Nanobody mutants against a streptococcal DegV family protein

Target, a DegV family protein from Streptococcus: MTKNKIVTDSSITIEPQVVEDLEITIVPLSVMVDGVVYSDADLKEGEFLHLMQSSKNLPKTSQPPVGVFAEIFETLGETADKIISIHMSHALSGTVEAARQGATLANVDVTVIDSSFTDQALKFQVVEAAKLAKEGADF

Starting nanobody (the binder, numbered sequentially along its chain): DVQLVESGGGVVQPGGSLRLSCVASGYKVSGLSLGWYRQAPGKEREKVAHIFIVGNKEYADSAKGRFTISRDESKNTVYLQMNSLRPEDTAAYYCRALNVDSRERYWGQGTLVTVSS

In silico complex, binder last:
Amino acid sequence: MTKNKIVTDSSITIEPQVVEDLEITIVPLSVMVDGVVYSDADLKEGEFLHLMQSSKNLPKTSQPPVGVFAEIFETLGETADKIISIHMSHALSGTVEAARQGATLANVDVTVIDSSFTDQALKFQVVEAAKLAKEGADF
Amino acid sequence: DVQLVESGGGVVQPGGSLRLSCVASGYKVSGLSLGWYRQAPGKEREKVAHIFIVGNKEYADSAKGRFTISRDESKNTVYLQMNSLRPEDTAAYYCRALNVDSRERYWGQGTLVTVSS
Repeated sequence: MTKNKIVTDSSITIEPQVVEDLEITIVPLSVMVDGVVYSDADLKEGEFLHLMQSSKNLPKTSQPPVGVFAEIFETLGETADKIISIHMSHALSGTVEAARQGATLANVDVTVIDSSFTDQALKFQVVEAAKLAKEGADF
Repeated sequence: DVQLVESGGGVVQPGGSLRLSCVASGYKVSGLSLGWYRQAPGKEREKVAHIFIVGNKEYADSAKGRFTISRDESKNTVYLQMNSLRPEDTAAYYCRALNVDSRERYWGQGTLVTVSS
């Protein structure tokens, strides 16, 4: 049976149980405050608010670093037949392009998809892709 | 140069538990992509568990539900908690680190786990 891996970014609004059940890999966005970079996954709700209140500059969000995508794709590629990486609209973020560059750097065959959406609409596309992957569908 | 030293291996009965430790030196574990591999006699080395730099975790099918990978940045250590051990888990267990900036890979010397009655 074909082993396909589904990757997305943390702009998706999705239940943690669904992520676990469908074996979806979520790549956290980056947050920068006063020159210090944090992963979206590392910031708890109160910590982010505290950083915003104590910082002299507005926090910035950005796409995950290209190297993070390369690490994830290289490692998943050790055991996957296909990797499908689905991300928020390029109109909102450079995340899709960072994923494409990461796939090139890792030299792994990844299908990178611009979902044209974020949030709940991104969830729909990712969940459908993950269900097909569990059924052994070819991509 | 990164060095990895595994410990915590031993002999346990089926159904038992062990926790393996891998202490890193020369680099912080927060900058390493870390995994546990194992090699049984006469078999090829296989991935057991991995923790990505961003904290996501991956497990081999044989380990899901029984093994847990974690890291403690204050001790510069990555752990493998192994529960419900079976005779087929008998192997040498190795820690592997990938430095994502240099893309260099490092292996520990291994720690032996034997599951037998």

All structures and binding outcomes here were computed, and none was measured.

Mutant 1. Once phenylalanine 52 in CDR2 was changed to tyrosine, the nanobody became a weaker predicted binder. Phe52 had rested against the target's helical residues Glu71, Ile72, Thr75 and Leu76, and the mutant could not be placed reliably. The added hydroxyl may have been hard to accommodate on this largely nonpolar patch.

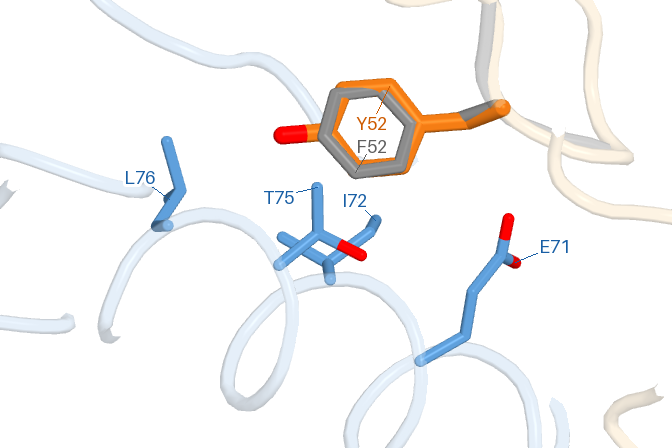
Phenylalanine 52 (gray) to tyrosine (orange), with target Glu71, Ile72, Thr75 and Leu76 (blue). These views use one predicted model apiece and draw its polar contacts as dashes; the text goes by what most predictions agree on, which may be fewer bonds.

Mutant 2. After valine 54 to asparagine and asparagine 56 to isoleucine in CDR2, with arginine 103 to phenylalanine in CDR3, predicted binding was reduced. Val54 had touched target Pro28 and Val68, Asn56 had hydrogen-bonded to the backbone of target Ile26, and Arg103 had paired with target Glu74. No dependable complex emerged, and no single mutation could be blamed.

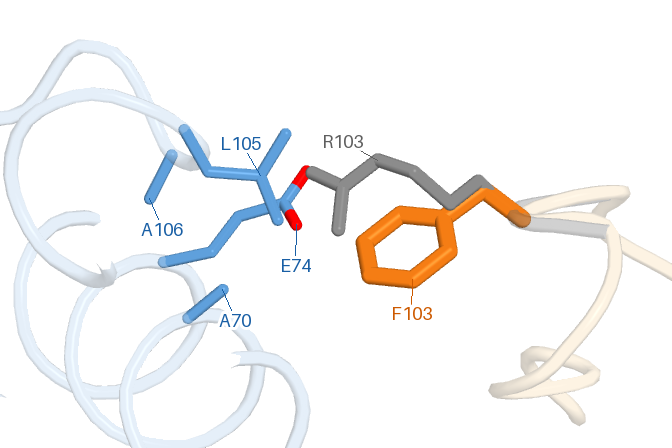
Arginine 103 to phenylalanine, overlaid on the earlier pose, near target Ala70, Glu74, Leu105 and Ala106.

Mutant 3. Isoleucine 53 to arginine in CDR2 was a non-event for predicted binding and was not kept. Arginine lost isoleucine's packing against target Glu71 but preserved the hydrogen bond to it, which came from the binder's backbone and needed no particular side chain.

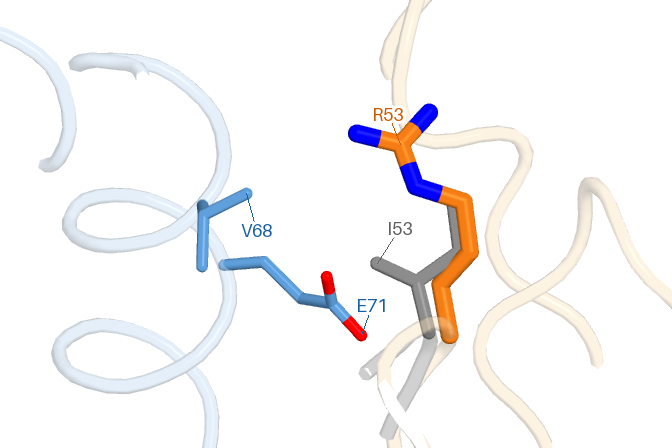
Isoleucine 53 to arginine, with target Val68 and Glu71.

Mutant 4. Given glutamate 58 to aspartate in CDR2, plus leucine 98 to tryptophan and valine 100 to isoleucine in CDR3, the nanobody was expected to bind better. Leu98 had only grazed target Glu74, whereas tryptophan lay against Glu71 and Glu74 and hydrogen-bonded to the latter. Ile100 kept valine's contact with target Glu71 and also reached Gly67. Fuller coverage of the helix plausibly outweighed two lost salt bridges, from position 58 to target Lys5 and from binder Lys47 to target Glu78. The mutations were not tested separately, and all three were carried forward.

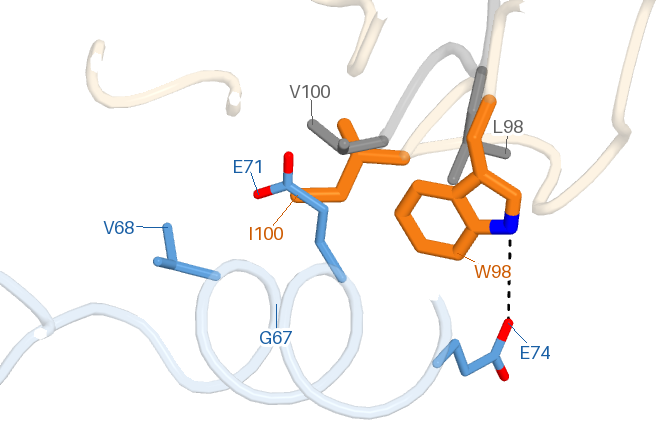
Leucine 98 to tryptophan and valine 100 to isoleucine, with target Gly67, Val68, Glu71 and Glu74.

Mutant 5. When isoleucine 53 to arginine, asparagine 56 to leucine and CDR3's arginine 105 to glutamate were introduced into the best design so far, predicted binding was essentially unchanged. Arg53 added a salt bridge to target Glu71, and Leu56 traded a hydrogen bond for nonpolar contact with target Pro28 and Ile72. Glu105 gave up arginine's bridges to target Glu74 and Glu78. Gains and losses may have cancelled, and none of the mutations was kept.

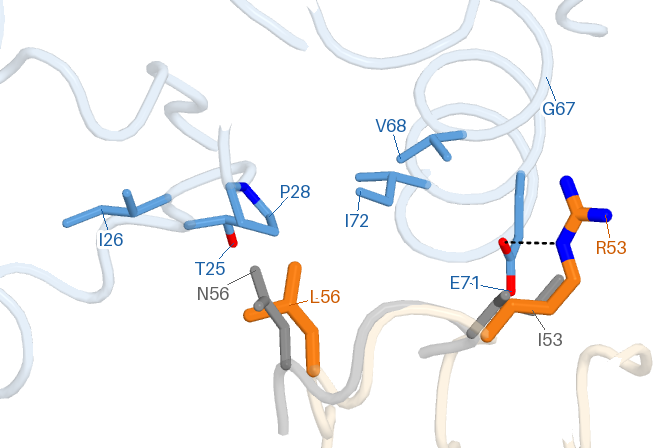
Asparagine 56 to leucine and isoleucine 53 to arginine, with target residues including Ile26, Pro28, Glu71 and Ile72.

Mutant 6. With arginine 105 to serine alone, predicted binding worsened, and the mutant had no convincing placement. Short, neutral serine could not reproduce the salt bridges to target Glu74 and Glu78. Mutant 5 had tolerated their loss, perhaps because its other mutations compensated.

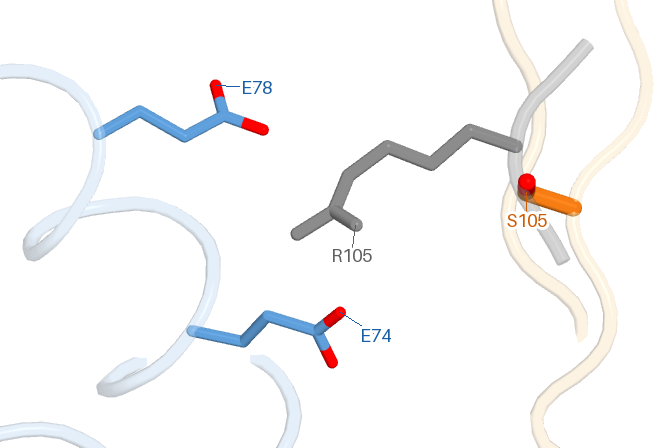
Arginine 105 to serine, with target Glu74 and Glu78.

Mutant 7. Once serine 33 to threonine in CDR1, tryptophan 98 to leucine and arginine 103 to histidine were introduced, the nanobody became a much weaker predicted binder. Ser33 had hydrogen-bonded to target Glu71, Trp98 had covered Glu71 and Glu74, and Arg103 had engaged the target's Glu74 and Leu105. The binding geometry became uncertain, possibly because so many helix contacts were disturbed together.

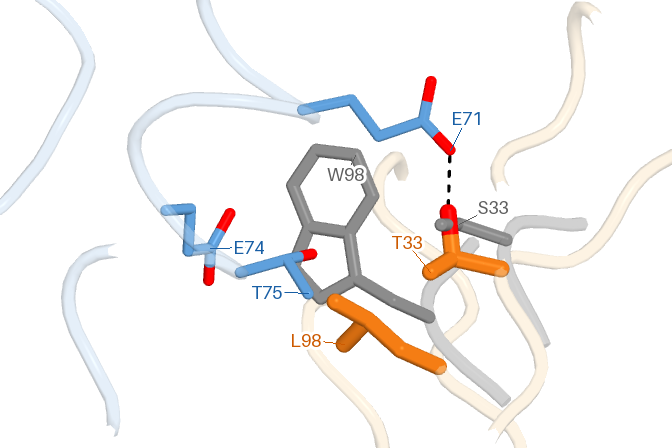
Serine 33 to threonine and tryptophan 98 to leucine, with target Glu71, Glu74 and Thr75.

Mutant 8. After asparagine 56 to arginine, with arginine 96 to alanine and arginine 103 to asparagine in CDR3, predicted binding was sharply reduced, and no trustworthy complex was found. The original residues had bonded to the target's Ile26 backbone, Glu78 and Glu74, respectively. Removing two positive charges opposite an acidic helix was a plausible cause, though the change at 56 may also have contributed.

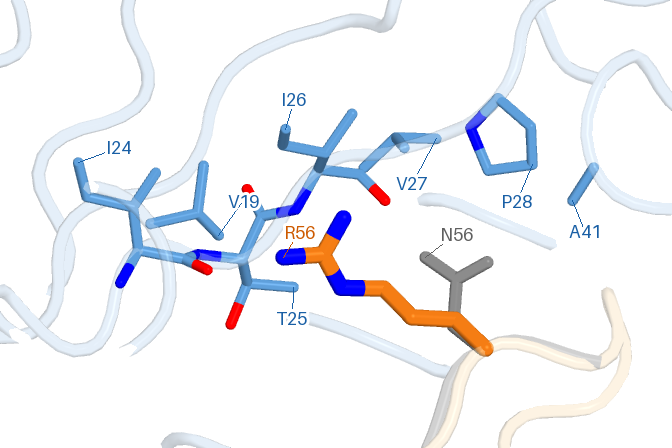
Asparagine 56 to arginine, overlaid on the earlier pose, near target Thr25, Ile26, Val27 and Pro28.

Mutant 9. Histidine 50 to tyrosine in CDR2 was a large gain for predicted binding and was carried forward. Both rings leaned on target Thr75, but the binder shifted. Its Phe52, Ile53 and Val54 gained contact with target Thr25, Pro28 and Ile26, respectively, while Ser33 and Phe52 let go of target Glu71. The larger ring may have seated CDR2 better against the target's strand and adjoining loop.

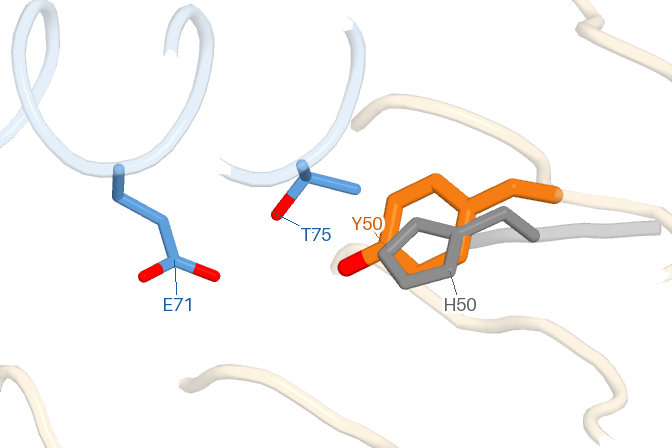
Histidine 50 to tyrosine, with target Glu71 and Thr75.

Mutant 10. Given isoleucine 53 to lysine, the nanobody was expected to bind far worse. Ile53 had been resting on target Pro28, whereas lysine only brushed target Glu71. The binder moved, and its Phe52, Val54 and Asn56 lost strand contacts. Arginine had been tolerated here before Tyr50, so the need for a nonpolar side chain may have depended on the newer pose.

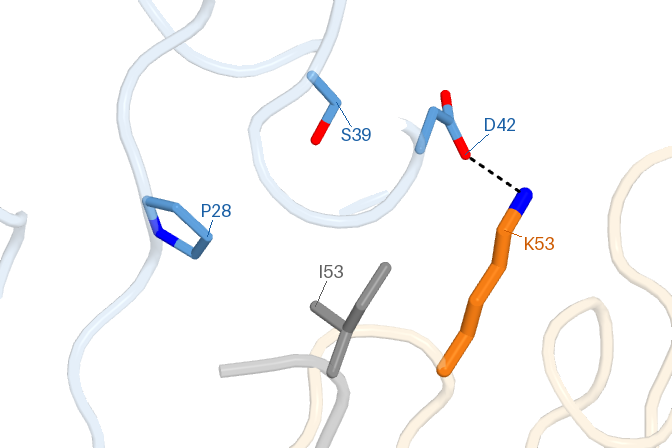
Isoleucine 53 to lysine, with target Pro28, Ser39 and Asp42.

Mutant 11. When phenylalanine 52 to methionine was introduced, predicted binding was greatly weakened. Methionine retained contact with target Ile72 and Leu76 but not Thr25 or Thr75. The pose shifted, and binder Ile53 and Val54 came off target Pro28 and Ile26. A flexible chain apparently could not replace the broad, rigid ring.

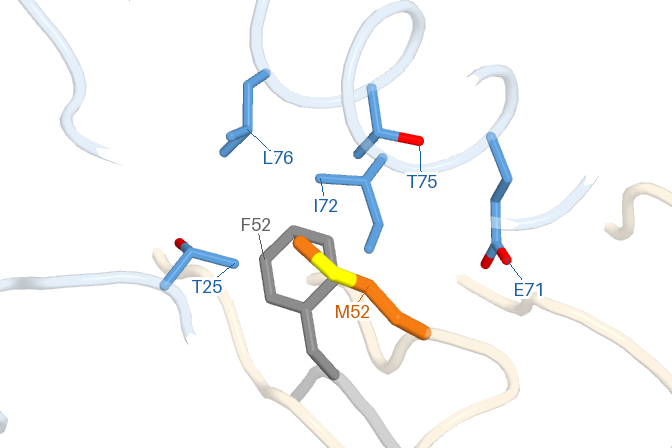
Phenylalanine 52 to methionine, with target Thr25, Glu71, Ile72, Thr75 and Leu76.

Mutant 12. With glycine 55 to isoleucine in CDR2, predicted binding worsened. Glycine had made no lasting contact, isoleucine merely skimmed target Val19, and binder Ile53 lost target Pro28. A branched side chain may have disturbed a loop shape that glycine allowed.

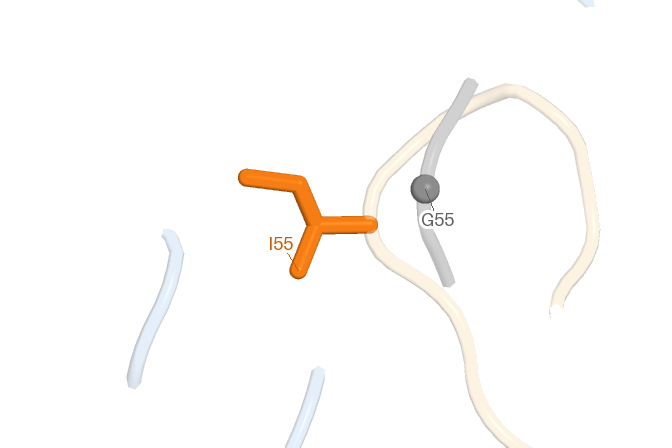
Glycine 55 to isoleucine, with no target residue close enough to draw.

Mutant 13. Once tyrosine 50 to phenylalanine, phenylalanine 52 to valine and valine 54 to leucine were introduced, the nanobody became a far weaker predicted binder, with no reliable placement. The original residues had spanned the target from Thr75 on the helix to Ile26, Pro28 and Ala41. Losing the ring at 52 fitted the result with methionine, but its share could not be isolated.

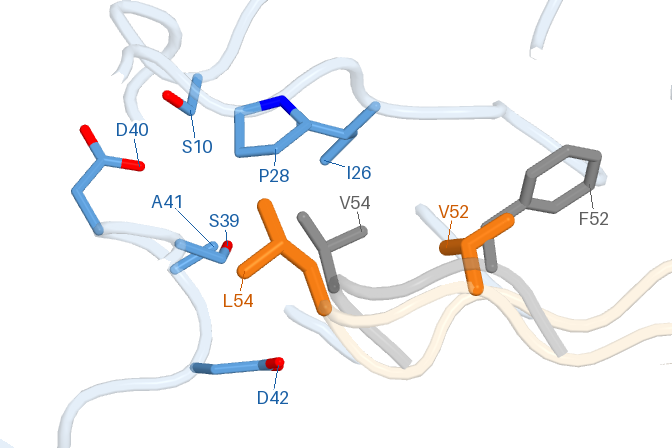
Phenylalanine 52 to valine and valine 54 to leucine, overlaid on the earlier pose, near target Ile26, Pro28 and Ala41.

Mutant 14. After tyrosine 50 to histidine, asparagine 56 to leucine and tryptophan 98 to phenylalanine, predicted binding was greatly reduced. His50 still met target Thr75, but the binder shifted. Leu56 replaced a hydrogen bond to target Thr25 with glancing contacts, and Phe98 lost tryptophan's hold on target Val68 and Glu71. Undoing mutant 9 probably explained part of the loss.

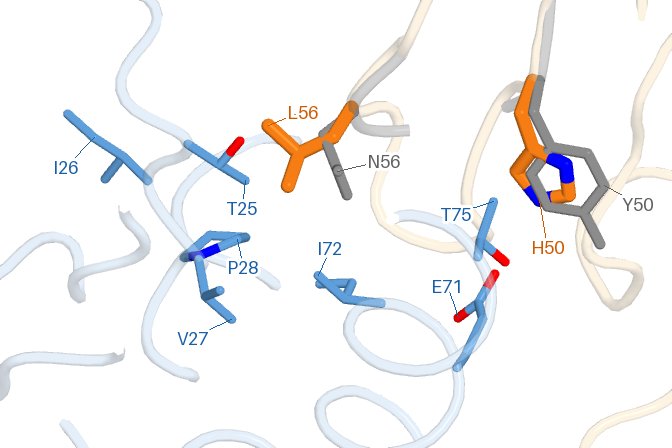
Asparagine 56 to leucine and tyrosine 50 to histidine, with the old binder overlaid on the new pose, near target Thr25, Pro28, Ile72 and Thr75.

Mutant 15. Asparagine 56 to isoleucine was a gain for predicted binding and was carried forward. It exchanged the hydrogen bond to target Thr25 for nonpolar contact with target Ile72. Binder Ser33 and Tyr50 gained hydrogen bonds to target Glu71, while Phe52 and Ile53 left target Thr25 and Pro28. A firmer grip on the helix may have outweighed those losses. Mutant 2 had carried the same mutation, but with two others and without the intervening improvements.

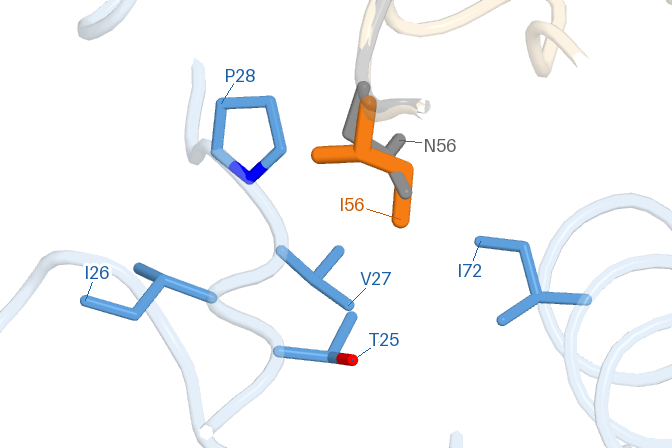
Asparagine 56 to isoleucine, with the old binder overlaid on the new pose, near target Thr25, Ile26, Pro28 and Ile72.

Mutant 16. Given serine 33 to aspartate, valine 54 to isoleucine and arginine 105 to tryptophan, the nanobody was expected to bind far worse and found no credible pose. Ser33 had hydrogen-bonded to target Glu71, Val54 had touched target Pro28, and Arg105 had only grazed the helix. Repulsion between Asp33 and target Glu71 was plausible, though not tested alone.

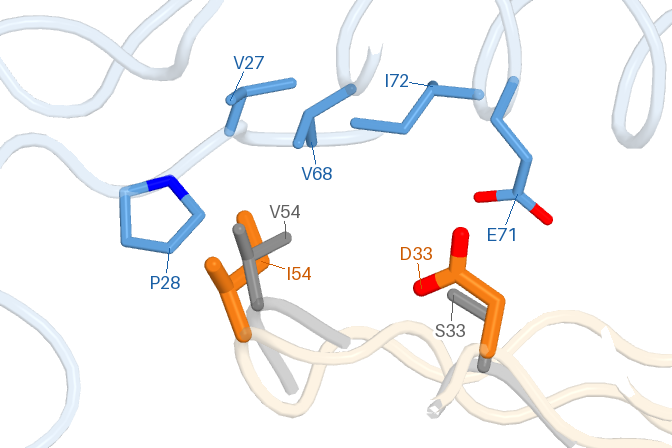
Valine 54 to isoleucine and serine 33 to aspartate, overlaid on the earlier pose, near target Pro28, Val68 and Glu71.

The best design overall was mutant 15, which carried Tyr50, Ile56, Asp58, Trp98 and Ile100. Its interface was modelled confidently, and it was predicted to bind far better than the starting nanobody.

Final sequence: DVQLVESGGGVVQPGGSLRLSCVASGYKVSGLSLGWYRQAPGKEREKVAYIFIVGIKDYADSAKGRFTISRDESKNTVYLQMNSLRPEDTAAYYCRAWNIDSRERYWGQGTLVTVSS

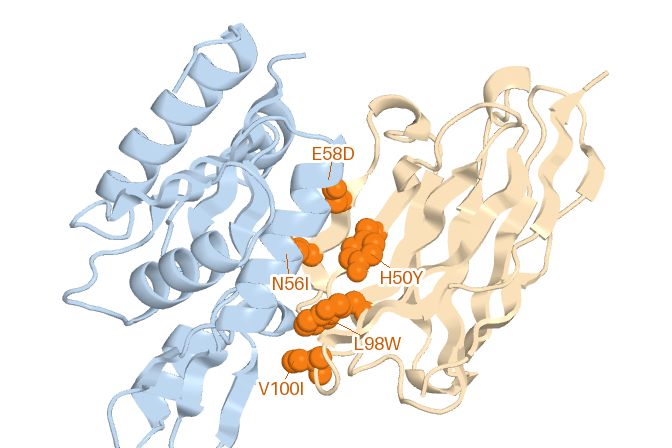
The final complex, with the target pale blue, the binder pale orange and side chains that differ from the start as orange spheres.

The predictions favored broad coverage of the target helix spanning Gly67 to Thr79. Binder Phe52 lay across its Glu71, Ile72, Thr75 and Leu76, and Tyr50 both touched Thr75 and hydrogen-bonded to Glu71. Branched nonpolar side chains surrounded them: Ile56 against target Ile72, Val54 against Pro28, and Ile53 and Ile100 against Val68. Trp98 covered target Glu71, although its benefit was seen only in combination.

Polar partners completed the modelled interface. Binder Ser33 bonded to target Glu71, and Tyr37 and Arg96 to Glu78. Binder Asp58, Asp61 and Lys64 paired with target Lys5, Lys3 and Glu23, respectively.

The predictions argued against replacing the binder's Phe52, returning to histidine at 50, putting lysine at 53 or adding bulk at Gly55. They also generally disfavored removing the CDR3 arginines facing the acidic helix, although most of that evidence came from combined mutations.